The starting design is a nanobody that meets its target, a bacterial cytochrome c domain-containing protein, through its three CDR loops and a little of its framework. The structures and outcomes here are all computed, so read every effect on binding as a prediction.

Target: MYLFYESEEIFMKKLTMYALLATSSLLASHSALAAGDKDKGKQLFQICANCHGEKARGNSDTKAPQLAGQYDWYLITQLKNFKAGIRGSDPKDINGATMRPMAMTLADDQAIEDVVAYITSMKPVKH

Starting design: QVQLQESGGGLVQPGGSLRLSCAASGTIVSERALGWYRQAPGKERELVASIVPPGFTRYAESVEGRFTISRDNVKNTLYLQMNSLKPEDTAMYYCRDVQSQSWGQGTQVTVSS

Co-folded model of the target and the binder:
Amino acid sequence: MYLFYESEEIFMKKLTMYALLATSSLLASHSALAAGDKDKGKQLFQICANCHGEKARGNSDTKAPQLAGQYDWYLITQLKNFKAGIRGSDPKDINGATMRPMAMTLADDQAIEDVVAYITSMKPVKH
Amino acid sequence: QVQLQESGGGLVQPGGSLRLSCAASGTIVSERALGWYRQAPGKERELVASIVPPGFTRYAESVEGRFTISRDNVKNTLYLQMNSLKPEDTAMYYCRDVQSQSWGQGTQVTVSS
């Protein structure tokens, strides 16, 4: 009786674990990125504007380049590289080391999509 | 763990002044992108002032010229000086470490005659 009861409990725990793994796999389906939300992007950009300017046209005093008019895929790639430390990790890269913490204000890939949608909605100026 | 404690809110008449303080621990205010946000009843939380290393500041248009963000690196504290207060400045004010997505508990500012 005791061995039979323990065997049933162990079997039910294994069955529950397999069901949880199966449902976890199904629930781990990809969260699709939504198209960038310019309104959310505008809110996120307010921190960036401290250096890049309100219209993302850059500022030589802060050493922040113009972003308006840049390709969206380039902006996305650079923000991901800063967050991952591919850019801005070397202390000899003074401006990159300054930019990397600012990229960290973007919590996830959706925030990156949102801010880039806002940036690319703005028009550049010729320097 | 980042902890942020706001203080200095209260009731003030139009045209008055208040100074908000945000004492920080688990972070170093001179190294962070920090902001003051506010949320009025029925509205979304909005950024009103920010400061980023090495000390660049920016303000929402509605408060520019009236509000001043600053920090004291020795006390590890962020400030918001609010002058010429208007009824539309009535809101809960929050300190934020934007890099860690951390918020303080908020301090109420009420501008009313």

Numbering runs sequentially along each chain, without an antibody scheme. In CDR2, the binder's S50 and V52 meet target N50, F56 rests on target C51 and T62, and R58 reaches from target Q46 to E54. Binder A33 in CDR1 and V52 both touch target M102, while framework L47 lies against target Q46. In CDR3, V98, Q99 and Q101 cover target I47, P101, T105 and A107.

Each round changes the incumbent, the best design so far. Residues belong to the binder unless marked as the target's.

## Round 1: position 56

Would you expect F56→D to push affinity up or down? Far down, by prediction.

The phenylalanine ring lies against target C51 and T62, whereas the aspartate variant has no reliable docked position. A short, charged side chain probably covers this patch poorly and is costly to pull out of water.

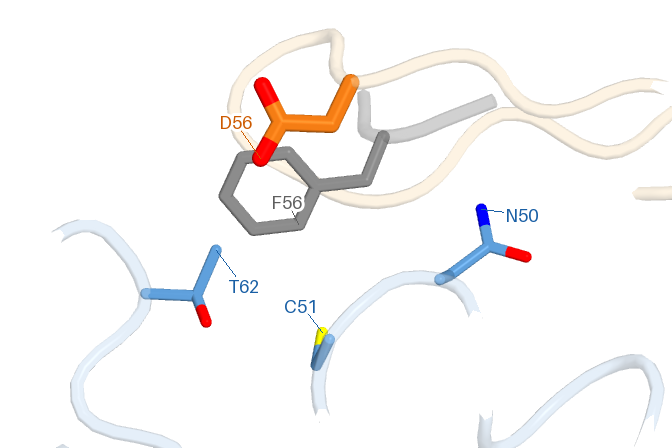
F56→D beside target N50, C51 and T62, with the old side chain gray, the new one orange and the target's residues blue. The close-ups each come from a single predicted structure, whose polar contacts are dashed; the text counts only contacts that most of the models share.

## Round 2: positions 33 and 56

With A33→L and F56→Y, would the binder hold the target more firmly? No, much less firmly in the model.

A33 touches target M102 and F56 covers target C51 and T62, but the variant finds no convincing fit. Both replacements add bulk, so crowding is plausible, though neither can be singled out.

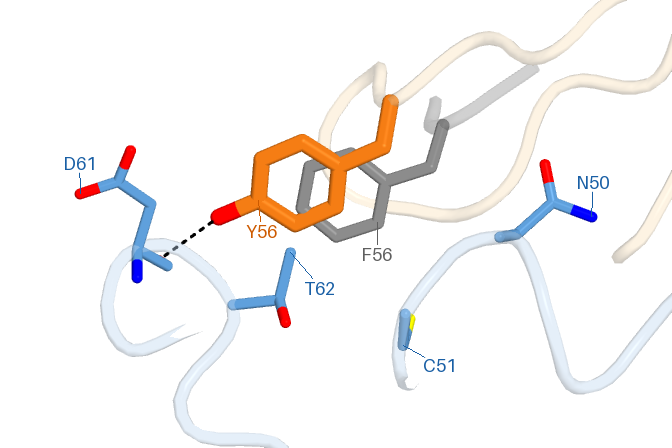
F56→Y with target N50, C51, D61 and T62.

## Round 3: positions 33, 58 and 98

After A33→P, R58→N and V98→F, does the binder bind more or less avidly? Far less avidly, the prediction says.

P33 adds target I47 and T105 to its contact with M102, and F98 keeps valine's partners. N58, however, only rests on target N50, giving up arginine's hydrogen bond to target Q46 and salt bridge with target E54. Q101 also loses its bond to the target backbone at T105. The missing polar links may outweigh the added packing.

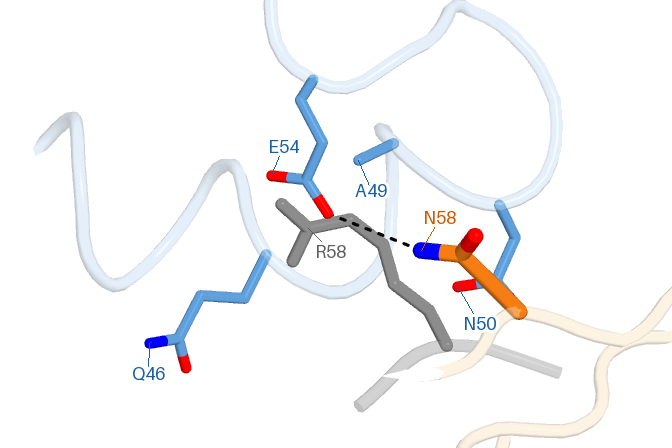
R58→N among target Q46, A49, N50 and E54.

## Round 4: position 58

Can you say whether R58→G raises binding? It doesn't; predicted binding falls steeply.

Glycine just grazes target N50, leaving nothing to pair with target E54 or reach Q46 and A49. A new contact between V52 and target I47 does not compensate. This lone change suggests that arginine's reach and charge matter, though glycine may also loosen the backbone.

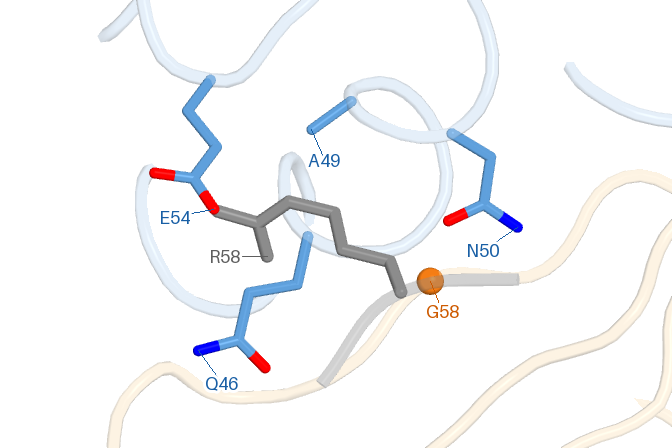
R58→G with target Q46, A49, N50 and E54.

## Round 5: positions 33 and 101

Which way do A33→D and Q101→N move affinity? Sharply down, as computed.

No dependable complex emerges. Aspartate brings a charge to where alanine meets the greasy target M102, and asparagine may be too short for glutamine's hydrogen bond to the target backbone at T105. Either could be responsible.

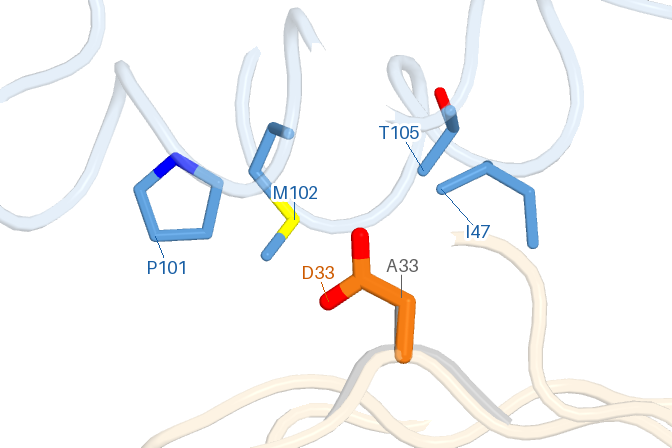
A33→D near target I47, P101, M102 and T105, with the variant laid onto the earlier design's pose.

## Round 6: positions 50, 56 and 58

Would S50→N, F56→M and R58→W give a firmer hold? No, a far weaker one is predicted.

The original residues bond to target N50, cover target C51 and T62, and pair with target E54. With all of them replaced, the binder's placement becomes uncertain. Tryptophan cannot form the salt bridge, but its share of the loss is unknown.

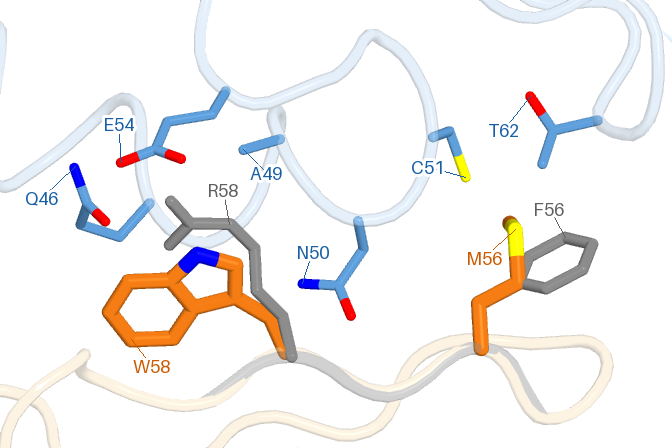
R58→W and F56→M by target Q46, A49, N50, C51, E54 and T62, with the variant laid onto the earlier design's pose.

## Round 7: positions 56, 58 and 98

Is binding more or less avid after F56→L, R58→H and V98→F? Much less avid, the model suggests.

The variant has no trustworthy docking arrangement. Leucine lacks the flat face that rests on target C51 and T62, and phenylalanine adds bulk by target I47 and T105. Given round 4, replacing R58 with a shorter, mostly neutral histidine is a likely contributor.

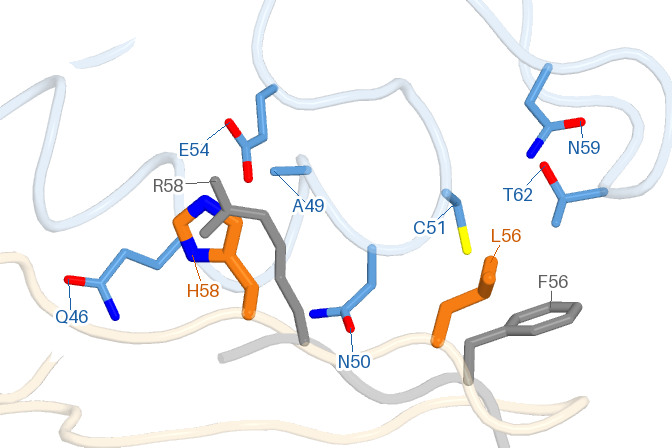
R58→H and F56→L with target Q46, A49, N50, C51, E54, N59 and T62.

## Round 8: positions 33, 54 and 99

Do A33→P, P54→A and Q99→I raise binding? They do, in the prediction, and all are carried into a new incumbent.

P33 touches target I47, M102 and T105, where alanine reaches only M102. I99 extends glutamine's contact with target P101 to M104 and T105. A54 merely brushes target T98, while the proline it replaces has no lasting contact. Nearby, V52 gains target I47, P53 gains target P101, and the backbone of F56 bonds to target N50.

Nonpolar side chains seem to suit this methionine-rich surface, although the credit cannot be divided. P33's presence here hints that round 3 suffers from its other changes.

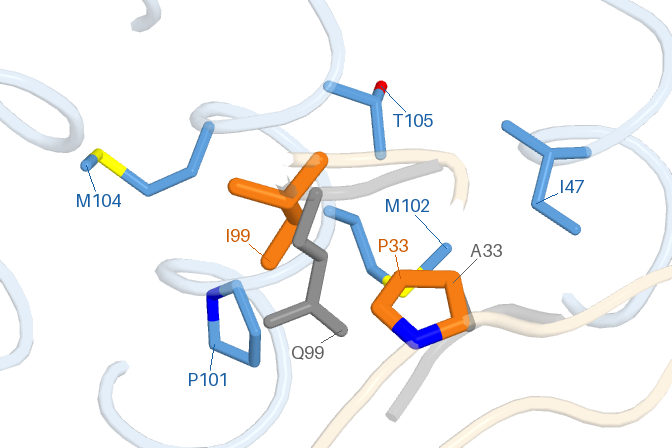
A33→P and Q99→I against target I47, P101, M102, M104 and T105.

## Round 9: positions 52 and 56

What is your guess for V52→S with F56→H, affinity up or down? Down by a wide margin, in the model.

V52 sits among target I47, N50 and M102, and F56 covers target C51 and T62. Both become more polar, and the binder no longer settles convincingly. Lost hydrophobic packing is a reasonable explanation.

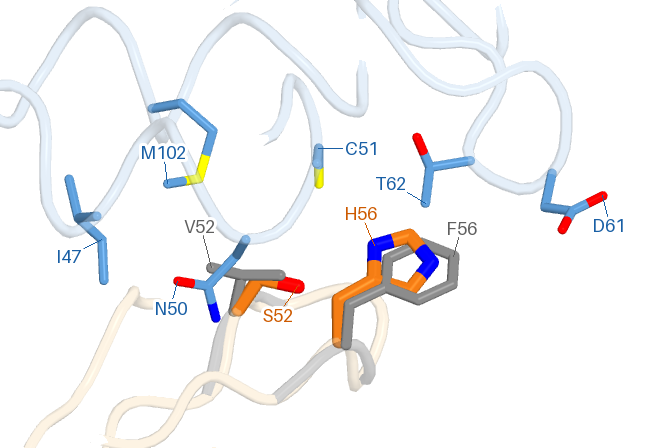
F56→H and V52→S near target I47, N50, C51, D61, T62 and M102, with the variant laid onto the earlier design's pose.

## Round 10: position 58

Would R58→N alone tighten the grip? No, the computed grip is much looser.

Asparagine hydrogen-bonds to the target backbone at Q46 and stays against target N50. Yet arginine's salt bridge with target E54 and its packing on A49 vanish, along with F56's backbone bond to target N50. Neutral hydrogen bonding apparently cannot stand in for a long, positive side chain here.

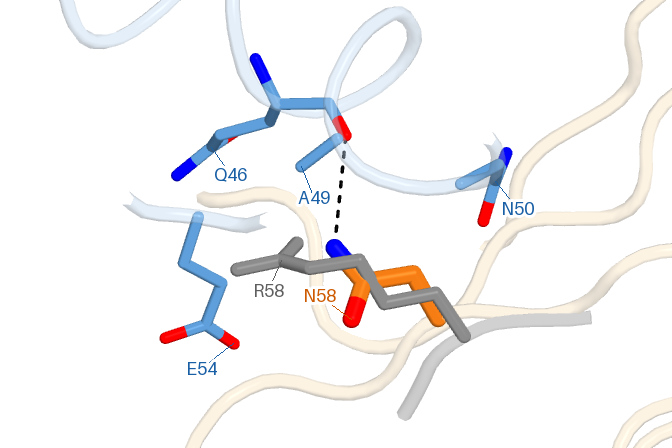
R58→N beside target Q46, A49, N50 and E54.

## Round 11: position 32

After R32→T, does the binder bind more or less avidly? More avidly, by prediction, so T32 joins the incumbent.

Neither residue keeps in touch with the target, so contacts do not explain the gain. An indirect effect on CDR1's shape or the binder's charge is possible.

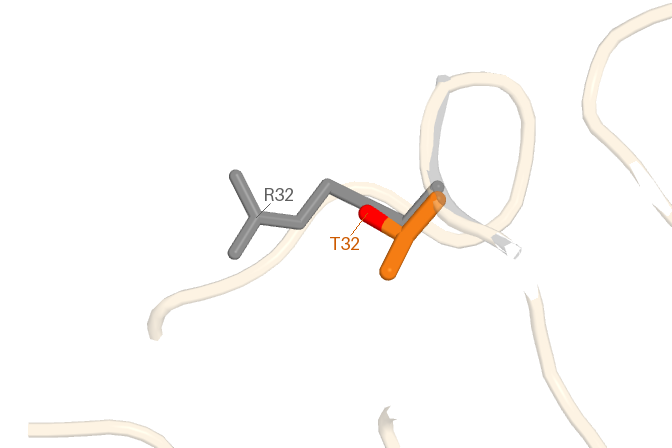
R32→T, with no target residue close enough to be drawn.

## Round 12: positions 51, 52 and 56

Can you tell whether I51→Y, V52→T and F56→H strengthen binding? They don't; modelled binding is far weaker.

No clear binding position survives. Threonine keeps valine's shape but brings a hydroxyl toward target I47 and M102, and tyrosine enlarges a residue that only skims target N50. Histidine again replaces the ring on target C51 and T62, so this round and round 9 may share a cause.

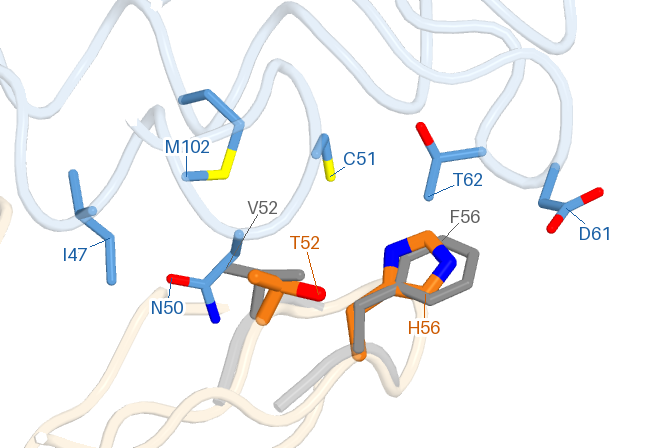
F56→H and V52→T by target I47, N50, C51, D61, T62 and M102, with the variant laid onto the earlier design's pose.

## Round 13: positions 34, 52 and 56

In your view, do L34→F, V52→I and F56→E send affinity up or down? A long way down, the prediction indicates.

The variant cannot be placed with confidence. L34 hardly meets target I47, so a ring there may chiefly disturb the binder's core, while isoleucine could crowd V52's spot by target M102. Glutamate puts an acid near target C51 and T62, echoing round 1, but is not tested alone.

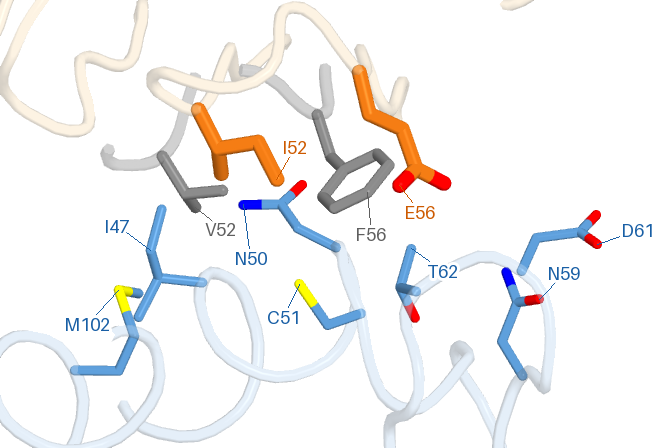
V52→I and F56→E with target I47, N50, C51, N59, D61, T62 and M102.

## Round 14: positions 56 and 98

Would the binder hold on more firmly with F56→Q and V98→F? Yes, it is predicted to, and both changes pass into the incumbent.

Q56 keeps the backbone bond to target N50 and the contacts with C51 and T62, and now packs against N50 too. F98 offers a larger nonpolar surface to valine's partners, target I47 and T105. R58 gains a bond to the target backbone at Q46, while S50 loses a backbone bond to target N50.

Position 56 evidently need not be aromatic, and F98 can be accommodated when R58 is present. Which change supplies the gain is unresolved.

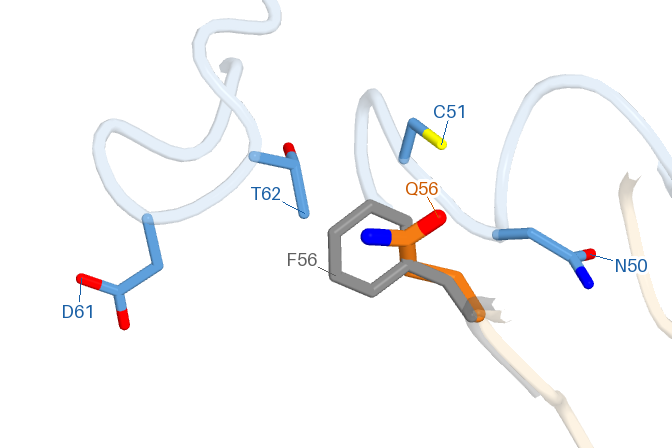
F56→Q against target N50, C51, D61 and T62.

## Round 15: positions 34, 54 and 99

Following L34→V, A54→S and I99→W, is binding more or less avid? Far less avid, as modelled.

The complex loses any well-defined arrangement. L34 and A54 only graze the target, whereas I99 lies against target P101 and M104. Tryptophan may be too large there, though the other changes could disturb the binder's core or CDR2.

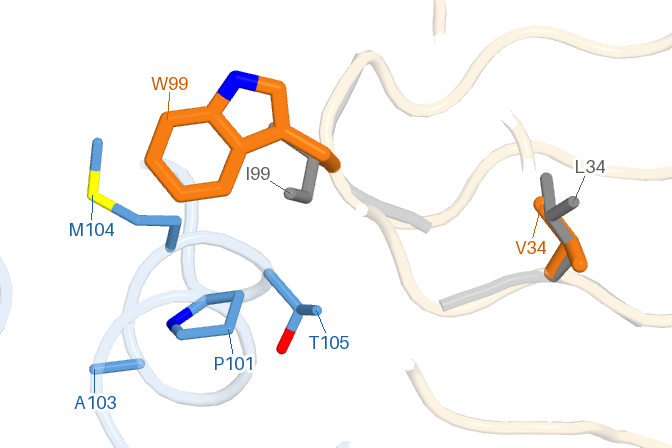
I99→W and L34→V, with target P101, A103, M104 and T105 drawn and the variant laid onto the earlier design's pose.

## Round 16: position 99

Does I99→N raise binding? It doesn't; it lowers predicted binding.

Asparagine gives up isoleucine's packing on target P101 and M104, making only glancing contact with M104 and T105. Added hydrogen bonds, from Y37 to target Q46 and from S50 to target N50, do not make up the difference. This isolated change supports the idea that the patch prefers a nonpolar partner.

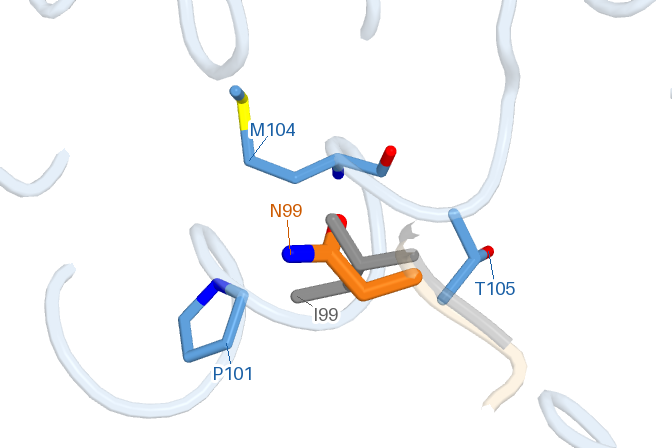
I99→N next to target P101, M104 and T105.

## Round 17: positions 57 and 58

Where would you expect affinity to go with T57→Y and R58→H? It drops heavily in the prediction.

Position 57 only skims target N50 with either residue. H58 hydrogen-bonds to target E54, but the salt bridge is gone, as are arginine's contacts with target Q46, A49 and N50. Those losses are the likelier cause.

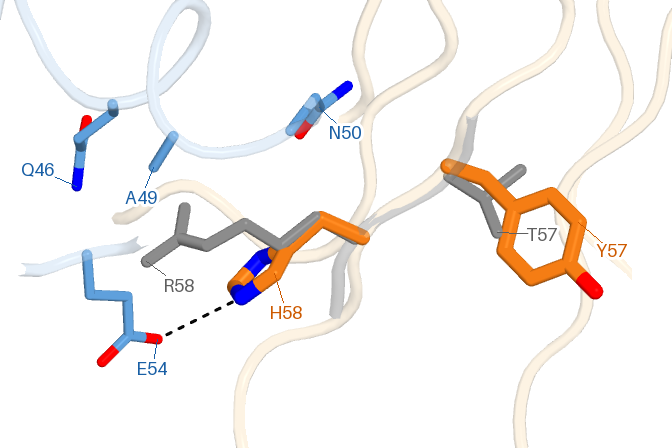
R58→H and T57→Y with target Q46, A49, N50 and E54.

## Round 18: positions 56 and 58

Would Q56→F and R58→N secure the target more firmly? No, far less firmly, the model says.

The restored phenylalanine keeps target C51 and T62 but drops glutamine's packing on N50. N58 rests only on target N50, losing Q46, A49 and the salt bridge with E54. Round 10 suggests that losing arginine could account for much of the fall.

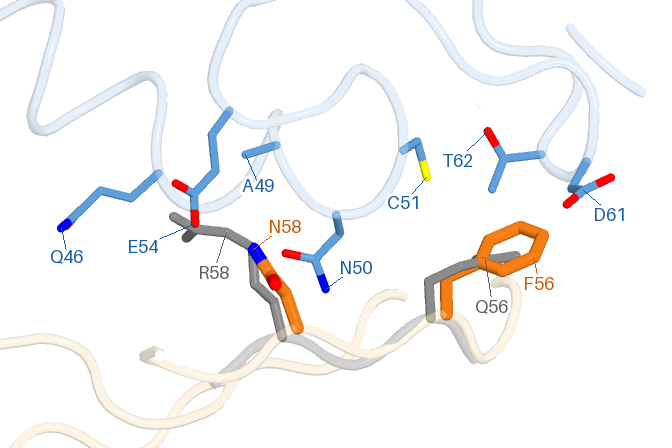
Q56→F and R58→N among target Q46, A49, N50, C51, E54, D61 and T62.

## The final design and what the target favors

The best design is the one from round 14, carrying R32→T, A33→P, P54→A, F56→Q, V98→F and Q99→I. It has a confidently modelled interface and is predicted to bind far better than the start.

Final design: QVQLQESGGGLVQPGGSLRLSCAASGTIVSETPLGWYRQAPGKERELVASIVPAGQTRYAESVEGRFTISRDNVKNTLYLQMNSLKPEDTAMYYCRDFISQSWGQGTQVTVSS

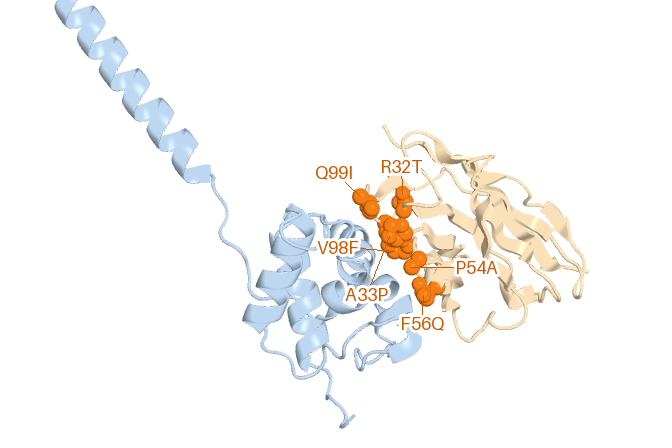
The whole final complex, with the target pale blue, the binder pale orange and the side chains that differ from the start as orange spheres.

The predictions favor a binder that serves both a polar and a nonpolar patch. On the polar one, they favor arginine at 58, long enough to lie across target Q46, A49 and N50 and charged to pair with E54. Every variant replacing it fares far worse. S50 and the backbone at 56 hydrogen-bond to target N50, and a neutral glutamine at 56 fits against target C51 and T62, as phenylalanine also can.

On the nonpolar patch, formed by target I47, P101, M102, M104 and part of T105, they favor compact hydrophobic residues at P33, V52 and I99, with room for a ring at F98. Q101 anchors the edge through the target backbone at T105. Threonine at 32 is preferred to arginine without any steady contact.

The predictions argue most directly against losing R58, placing aspartate at 56 or putting a small polar residue such as asparagine at 99. Charge or extra bulk at 33, replacements for V52 and tryptophan at 99 also look risky, though these are seen only alongside other changes.